Student: The target is an Hpt domain-containing protein from unclassified Psychrosphaera: MMGEETLLKELLALFIEQTRLEIEGLFELLEQKDFIQISHVCHALKGAASNIGANKLNAICFKLELASGSTDISNCLELMQELNDEYVAFKSAIEHELK

The starting nanobody, numbered sequentially like the target, is: QVQLQESGGGLVQAGGSLRLSCAASGTISSRYLRGWYRQAPGKEREFVATIYSSGLTIYADSVKGRFTISRDNAKNTVYLQMNSLKPEDTAVYYCAVLDITGFLKKYWGQGTQVTVSS

Predicted starting complex, target first:
């Protein structure tokens, strides 16, 4: 039976994989000082995190979007590292639930 | 697996200089950041400086102009040159490597104490 639980698991897996790629991209975009694209990625991540109720990820994305708008390089790097740490914790928690 | 060993900490008078070293052993991916962080008593760990594999450097505002991060790839070592030291720089200094590939894994050293007396 394809139920609501199976659909949720697939959505979470897609979110986890897409978020990994976007975080890797953020570190590269900061190296290139491409704040416009950083803002784009943060906005999309913020929306995705909100949609699945990942409140801690959402909050960090909001702060990072603001930091990118002010072109604060060191603050962006610090927030990207915080985002990475929270993503790893979130992924671990979700993988435990999905087994 | 990466192992990190910090050295070069110590006691120094305000206005003095220290040079920290962080030797890495083991395999580091081609896409990584190496950096320095510090933690003062009763405070959260804070960013100090980072260097990309490309050579791009980024510094916290509190240390810009006084600290310089550099690396020696042949020795697999990064350095933090700390000049014009202030009592506010007193902290345990940690080096780190962040692998920004599909692992998104961070490795920490054990830390080295820097104490700046007034």
């Amino acid at each position: 039976m394809m139920g609501e639980e199976t659909l949720l698991k697939e959505l979470l897996a897609l979110f986890i994989e897409q978020t990994r790629l976007e975080i890797e991209g953020l570190f590269e975009l900061l190296e290139q000082k491409d704040f416009i694209q950083i803002s784009h990625v943060c906005h999309a991540l913020k929306g995705a995190a909100s949609n699945i109720g990942a409140n801690k990820l959402n909050a960090i994305c909001f702060k990072l979007e603001l930091a990118s708008g002010s072109t604060d390089i060191s603050n962006c790097l610090e927030l990207m590292q915080e985002l990475n740490d929270e993503y790893v914790a979130f992924k671990s928690a979700i993988e435990h639930e999905l087994k | 697996q990466v192992q990190l060993q910090e050295s070069g900490g110590g006691l120094v008078q305000a206005g003095g200089s220290l040079r920290l070293s962080c030797a890495a052993s083991g395999t580091i991916s081609s896409r990584y950041l190496r950096g320095w962080y510090r933690q003062a008593p009763g405070k959260e760990r804070e960013f100090v400086a980072t260097i990309y594999s490309s050579g791009l450097t980024i510094y916290a505002d509190s240390v810009k102009g006084r600290f310089t991060i550099s690396r020696d790839n042949a020795k697999n070592t990064v350095y933090l040159q700390m000049n014009s030291l202030k009592p506010e720089d007193t902290a345990v200094y940690y080096c780190a490597v962040l692998d920004i590939t599909g692992f998104l894994k961070k490795y920490w050293g054990q830390g080295t104490q820097v104490t700046v007396s007034s």

Tutor: All structures and changes in binding here are computed predictions, not measurements.

Student: What does Y52F do in the binder's CDR2?

Tutor: Predicted affinity is higher, so this variant becomes the reference. Tyr52 hydrogen-bonds to the backbone of the target's Phe27 and rests against Glu31. Phe52 gives up that bond but packs against Phe27, Glu31 and Leu77. This largely hydrophobic patch seems to suit a plain ring better than one with a hydroxyl.

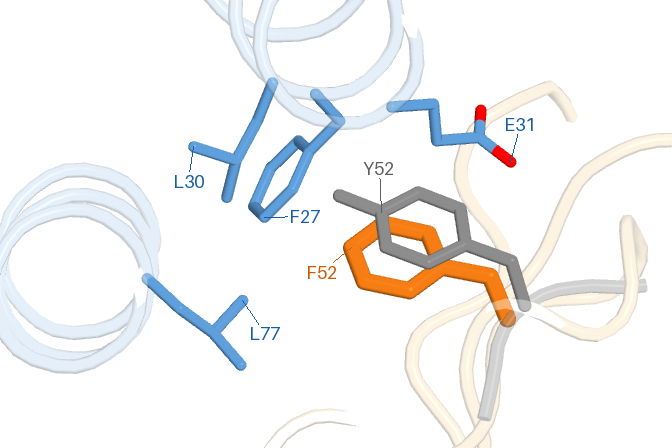
Y52F beside target Phe27, Leu30, Glu31 and Leu77, with the old side chain gray, the new one orange and the target's residues blue. Dashes in these pictures mark polar contacts in a single prediction; some don't hold up in repeat predictions, and the text doesn't count them.

Student: What about Y59R+I100F?

Tutor: It is expected to be a much weaker binder. Position 59 in CDR2 only grazes the target's Ser74 either way. In CDR3, Ile100 lies against target Glu24 and Phe27, whereas Phe100 keeps only Phe27, and the binder's Phe52 and Phe103 each lose a contact. The ring may disturb its neighbours, though either swap could be responsible.

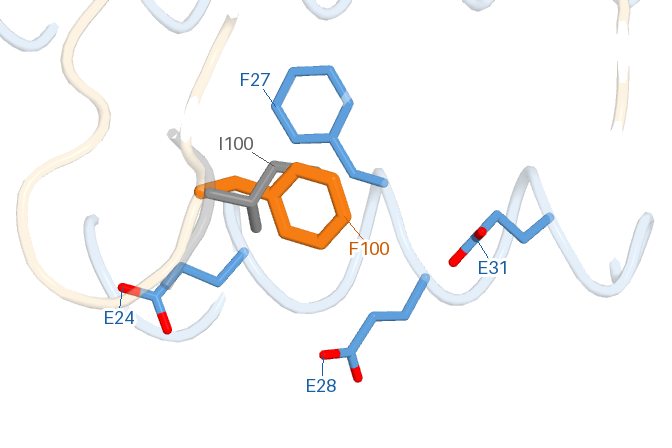
I100F with target Glu24, Phe27, Glu28 and Glu31.

Student: How does K106Y fare, further along CDR3?

Tutor: Predicted affinity is far lower. Lys106 forms a salt bridge with the target's Asp85, and Tyr106 offers a hydrogen bond to Gln81 instead. Packing by the binder's Phe52, Leu98 and Phe103 also thins. A neutral ring apparently cannot replace the charge pair.

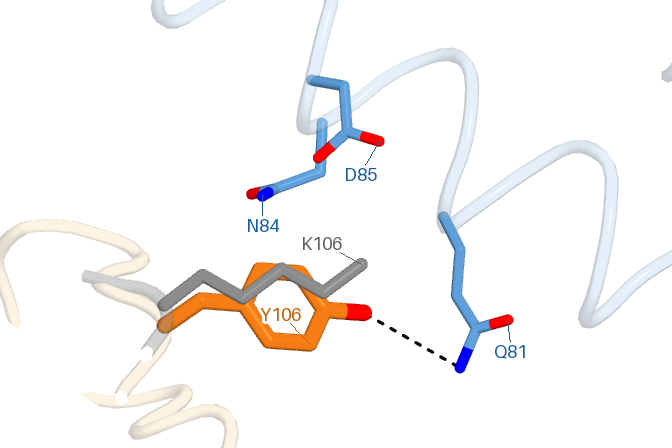
K106Y with target Gln81, Asn84 and Asp85.

Student: And I58V+T101K?

Tutor: This variant is expected to be a stronger binder, and it becomes the reference. In CDR2, the smaller Val58 keeps the contacts Ile58 makes with target Ile73, Ser74 and Leu77. In CDR3, Thr101 hardly reaches the target's Glu24, while Lys101 forms salt bridges with both Glu24 and Glu28. A positive charge beside these acids is the likelier source of the gain, but the swaps are not tested separately.

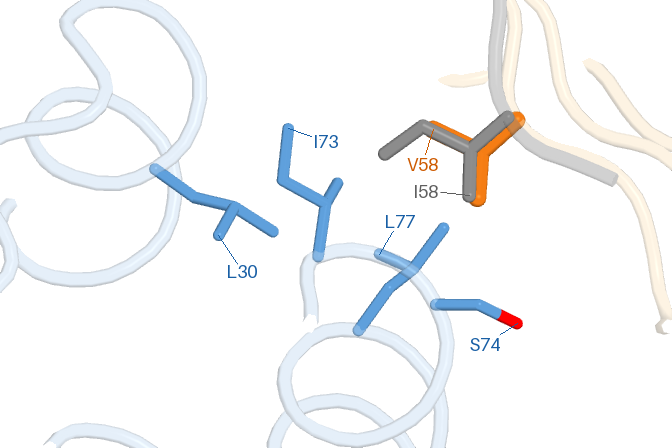
I58V with target Leu30, Ile73, Ser74 and Leu77.

Student: What happens with T57I?

Tutor: Predicted affinity is essentially unchanged, and the reference keeps Thr57. Neither side chain at this CDR2 position makes lasting contact with the target. The binder's Phe52 regains a contact with target Phe27 that lapses in the reference, without evident benefit.

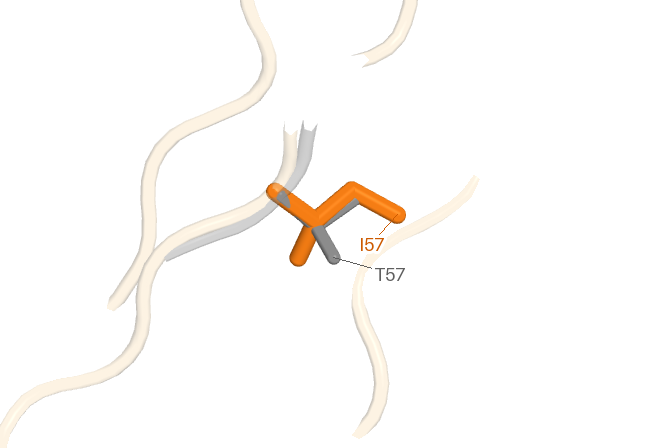
T57I, with no target residue near enough to be drawn.

Student: What does L104T do in CDR3?

Tutor: It is expected to be a far weaker binder. Leu104 nestles among the target's Arg20, Ile23, Glu24, Asn84 and Tyr87, while Thr104 leaves them all and touches Val88. Threonine is probably too short and polar to fill that pocket.

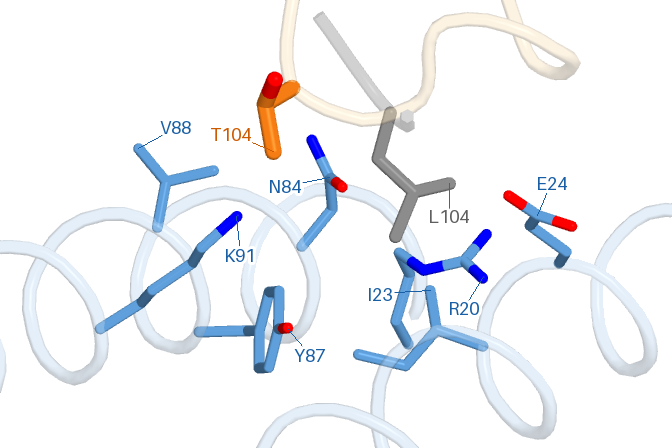
L104T with target Arg20, Ile23, Glu24, Asn84, Tyr87 and Val88.

Student: How about F52I+L104H?

Tutor: Predicted affinity is much lower. In the reference, Phe52 packs against target Glu31 and Leu77, and Leu104 fills its pocket. The variant has no reliably predicted binding position, so its contacts cannot explain the result or divide the blame.

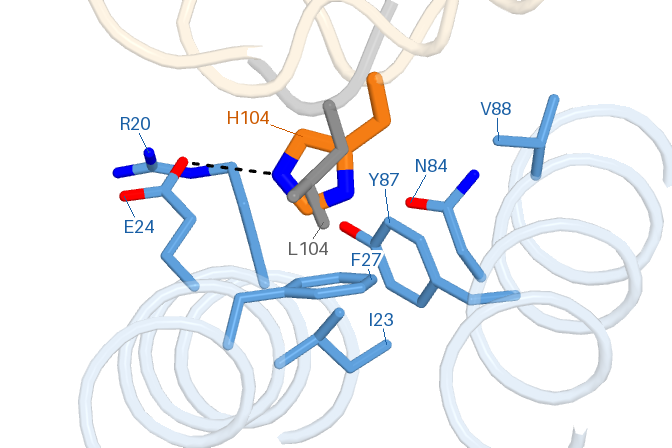
L104H with target Arg20, Ile23, Glu24, Phe27, Asn84 and Tyr87.

Student: What comes of K101V+F103D, both in CDR3?

Tutor: The pair is expected to make a weaker binder. Val101 cannot form the salt bridges Lys101 makes with target Glu24 and Glu28. Phe103 leans on the target's Arg20, but Asp103 only brushes Val88, with no salt bridge to that arginine. Shedding a positive charge and adding a negative one probably suits this acidic surface poorly.

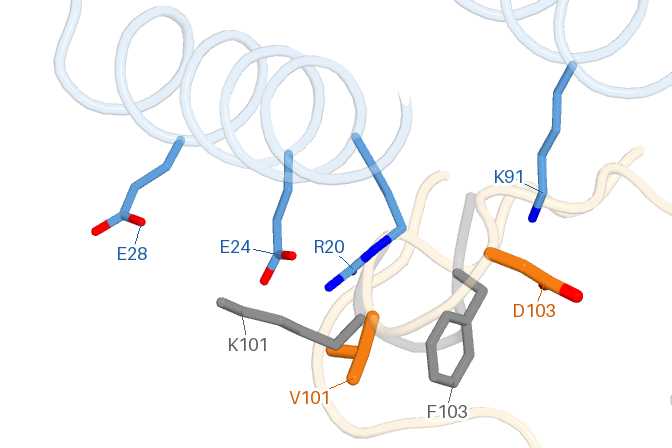
K101V+F103D with target Arg20, Glu24, Glu28 and Lys91.

Student: And T50S+L104I?

Tutor: Predicted affinity falls a long way. In CDR2, Thr50 packs against the target's Leu77, which Ser50 scarcely reaches. Ile104 loses leucine's pocket contacts and merely skims target Asn84 and Val88, while the binder's Lys101 loses its bridge to Glu24. Isoleucine branches closer to the backbone, so shape may matter as well as hydrophobicity, although Ser50 could contribute.

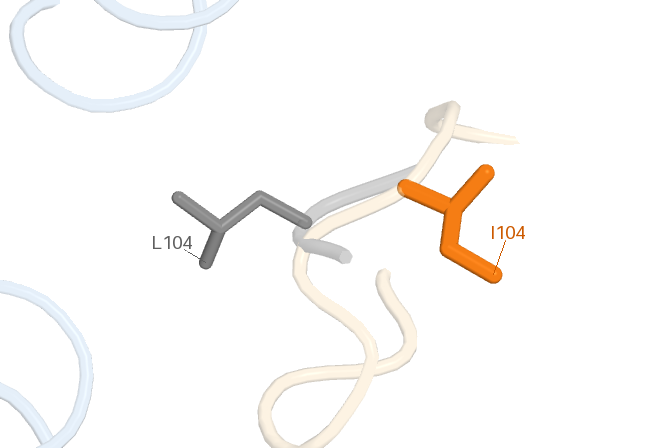
L104I, with the old binder laid onto the new pose and no target residue close enough to be drawn.

Student: What about T50N+L56F, both in CDR2?

Tutor: Predicted affinity is higher, making this the new reference. Asn50 keeps threonine's contact with the target's Leu77 and adds a hydrogen bond to Gln81. Leu56 touches only target Glu31, whereas the broader Phe56 also reaches Lys33 and Ile73. Both plausibly help, even though the binder's Leu33 and Phe47 each give up a contact.

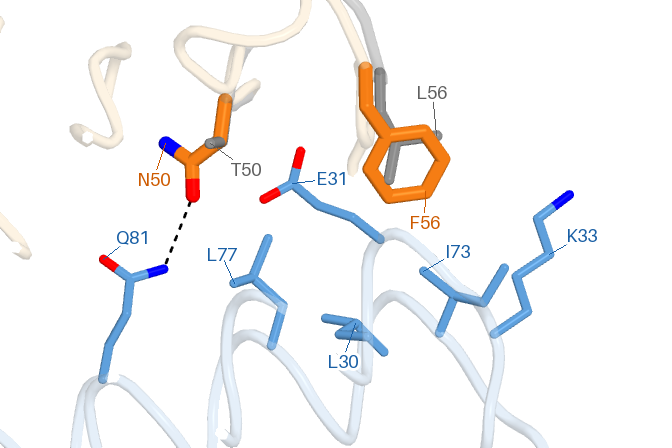
T50N+L56F with target Glu31, Lys33, Ile73, Leu77 and Gln81.

Student: How does N50R compare?

Tutor: It is expected to be a much weaker binder. Asn50 fits against target Leu77 and Gln81, but with arginine the complex cannot be placed with confidence. A long, charged side chain may be too much for this spot, though there are no dependable contacts to confirm that.

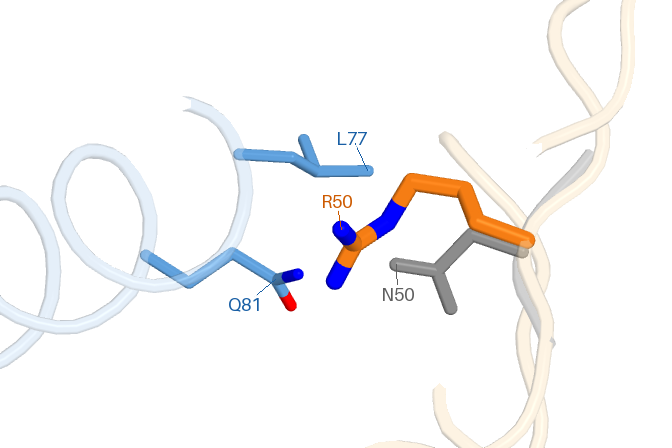
N50R laid onto the earlier design's pose, with target Leu77 and Gln81.

Student: And N50D+I100Y?

Tutor: Predicted affinity is lower. Asp50 keeps asparagine's contacts with target Leu77 and Gln81. Tyr100 retains Phe27, trades Glu24 for Glu28 and hydrogen-bonds to Glu31. These contacts do not explain the drop. An acid at the interface or a bulky ring in place of Ile100 might each carry a cost.

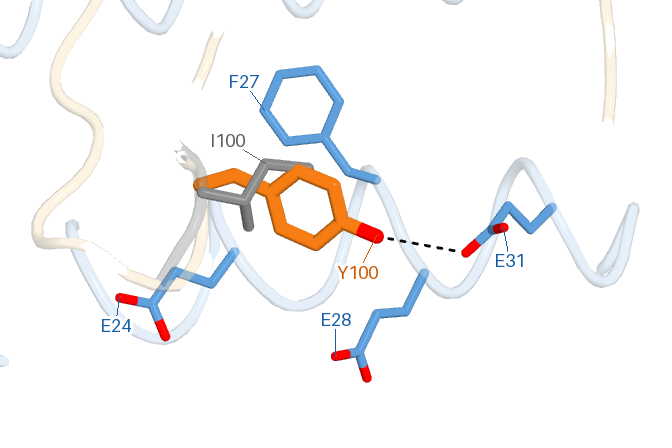
I100Y with target Glu24, Phe27, Glu28 and Glu31.

Student: What does F56L+F103T give?

Tutor: An expected weaker binder. Leu56 keeps the target's Glu31 but loses Lys33 and Ile73, and Thr103 has no stable contact where Phe103 meets Arg20. The binder's Lys101 and Lys106 also lose their bridges to Glu24 and Asp85. Its Gly102 gains backbone hydrogen bonds to Arg20 and Glu24, apparently too little to compensate.

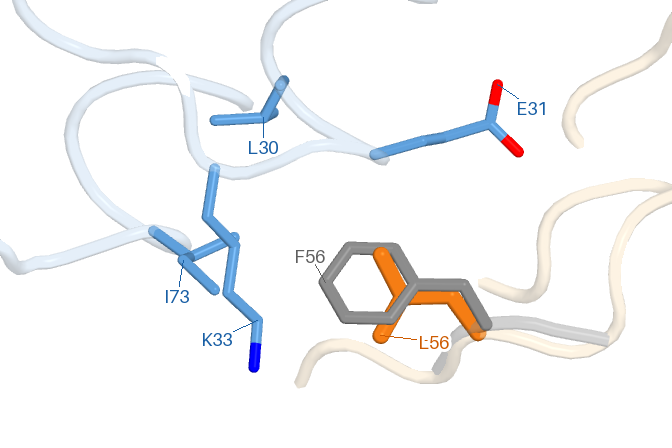
F56L with target Leu30, Glu31, Lys33 and Ile73.

Student: What about F56W+L104D?

Tutor: Predicted affinity is far lower. Trp56 still touches target Glu31 and Ile73, exchanging Lys33 for Leu30. Asp104 forms a salt bridge with the target's Lys91, but loses all of leucine's pocket contacts and its backbone hydrogen bond to Asn84. Given the result with Thr104, the vacated pocket is the likelier cause.

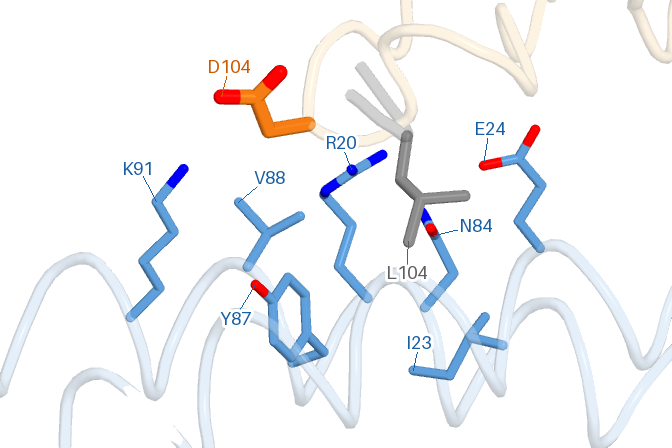
L104D with target Arg20, Ile23, Glu24, Asn84, Tyr87 and Lys91.

Student: And L104H by itself?

Tutor: It is expected to be a weaker binder, though the drop is less severe than in the other variants at this position. His104 keeps target Arg20, Ile23 and Asn84, and adds a side-chain hydrogen bond to Asn84. However, it loses Glu24 and Tyr87, and the binder's Lys106 parts from Asp85. The polar ring seems only a partial substitute for leucine.

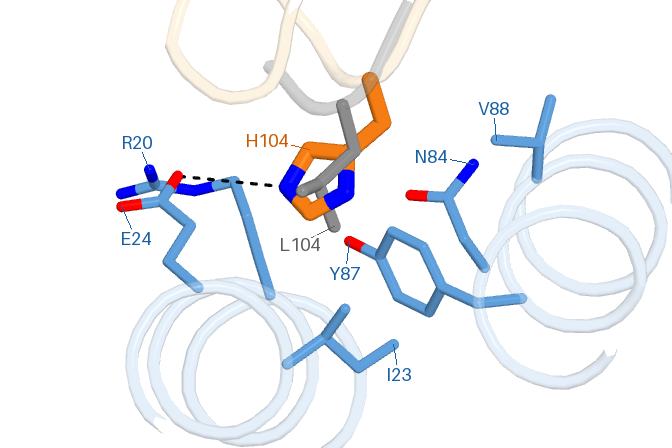
L104H with target Arg20, Ile23, Glu24, Asn84, Tyr87 and Val88.

Student: How does F52N+Y59K do?

Tutor: Predicted affinity is lower. Asn52 hydrogen-bonds to the target's Glu31 but gives up the ring's packing on Phe27, Glu31 and Leu77, and the binder's Phe56 slips off Lys33 and Ile73. Lys59, like tyrosine, only grazes target Ser74, so losing the ring at 52 is the more plausible explanation.

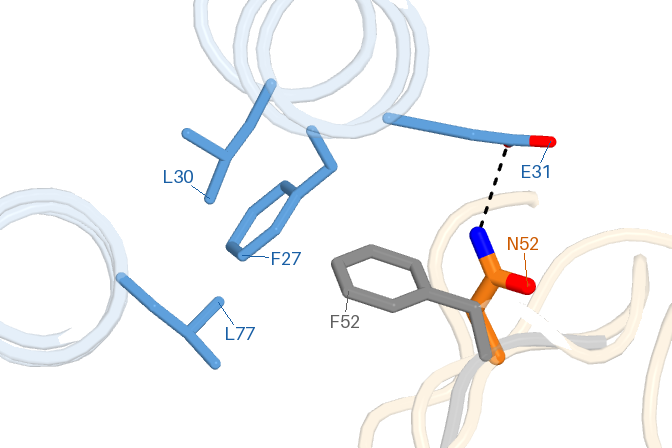
F52N with target Phe27, Leu30, Glu31 and Leu77.

Student: Which design comes out best overall?

Tutor: The reference carrying T50N+Y52F+L56F+I58V+T101K, which has a confidently modelled interface and is expected to be a much stronger binder than the start. Its sequence is: QVQLQESGGGLVQAGGSLRLSCAASGTISSRYLRGWYRQAPGKEREFVANIFSSGFTVYADSVKGRFTISRDNAKNTVYLQMNSLKPEDTAVYYCAVLDIKGFLKKYWGQGTQVTVSS

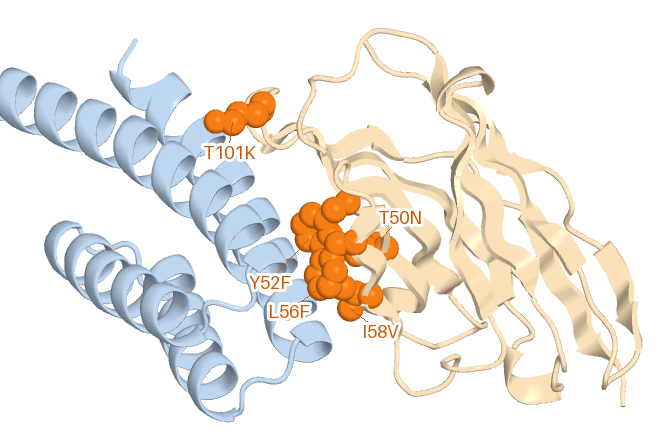
The whole final complex, with the target pale blue, the binder pale orange and the side chains that differ from the start as orange spheres.

Student: So what does this target want from a binder?

Tutor: In CDR3, the predictions favor leucine at 104, filling the pocket around target Ile23 and Tyr87, and lysines at 101 and 106, facing Glu24 and Asp85. With less certainty, they favor Ile100 against target Phe27 and Phe103 against Arg20.

In CDR2, they favor phenylalanine at 52, over target Phe27 and Leu77. Paired swaps also support phenylalanine at 56, reaching Lys33 and Ile73, a compact neutral hydrogen-bonding residue at 50 for Gln81, and a small hydrophobic one at 58. Position 57 appears to matter little.

They disfavor replacing Leu104, putting arginine at 50 or trading Lys106 for a neutral ring. Variants with rings at 100 or added acids also lose predicted affinity, though always alongside a second swap. Here, a new hydrogen bond or salt bridge seldom appears to make up for losing well-fitted packing.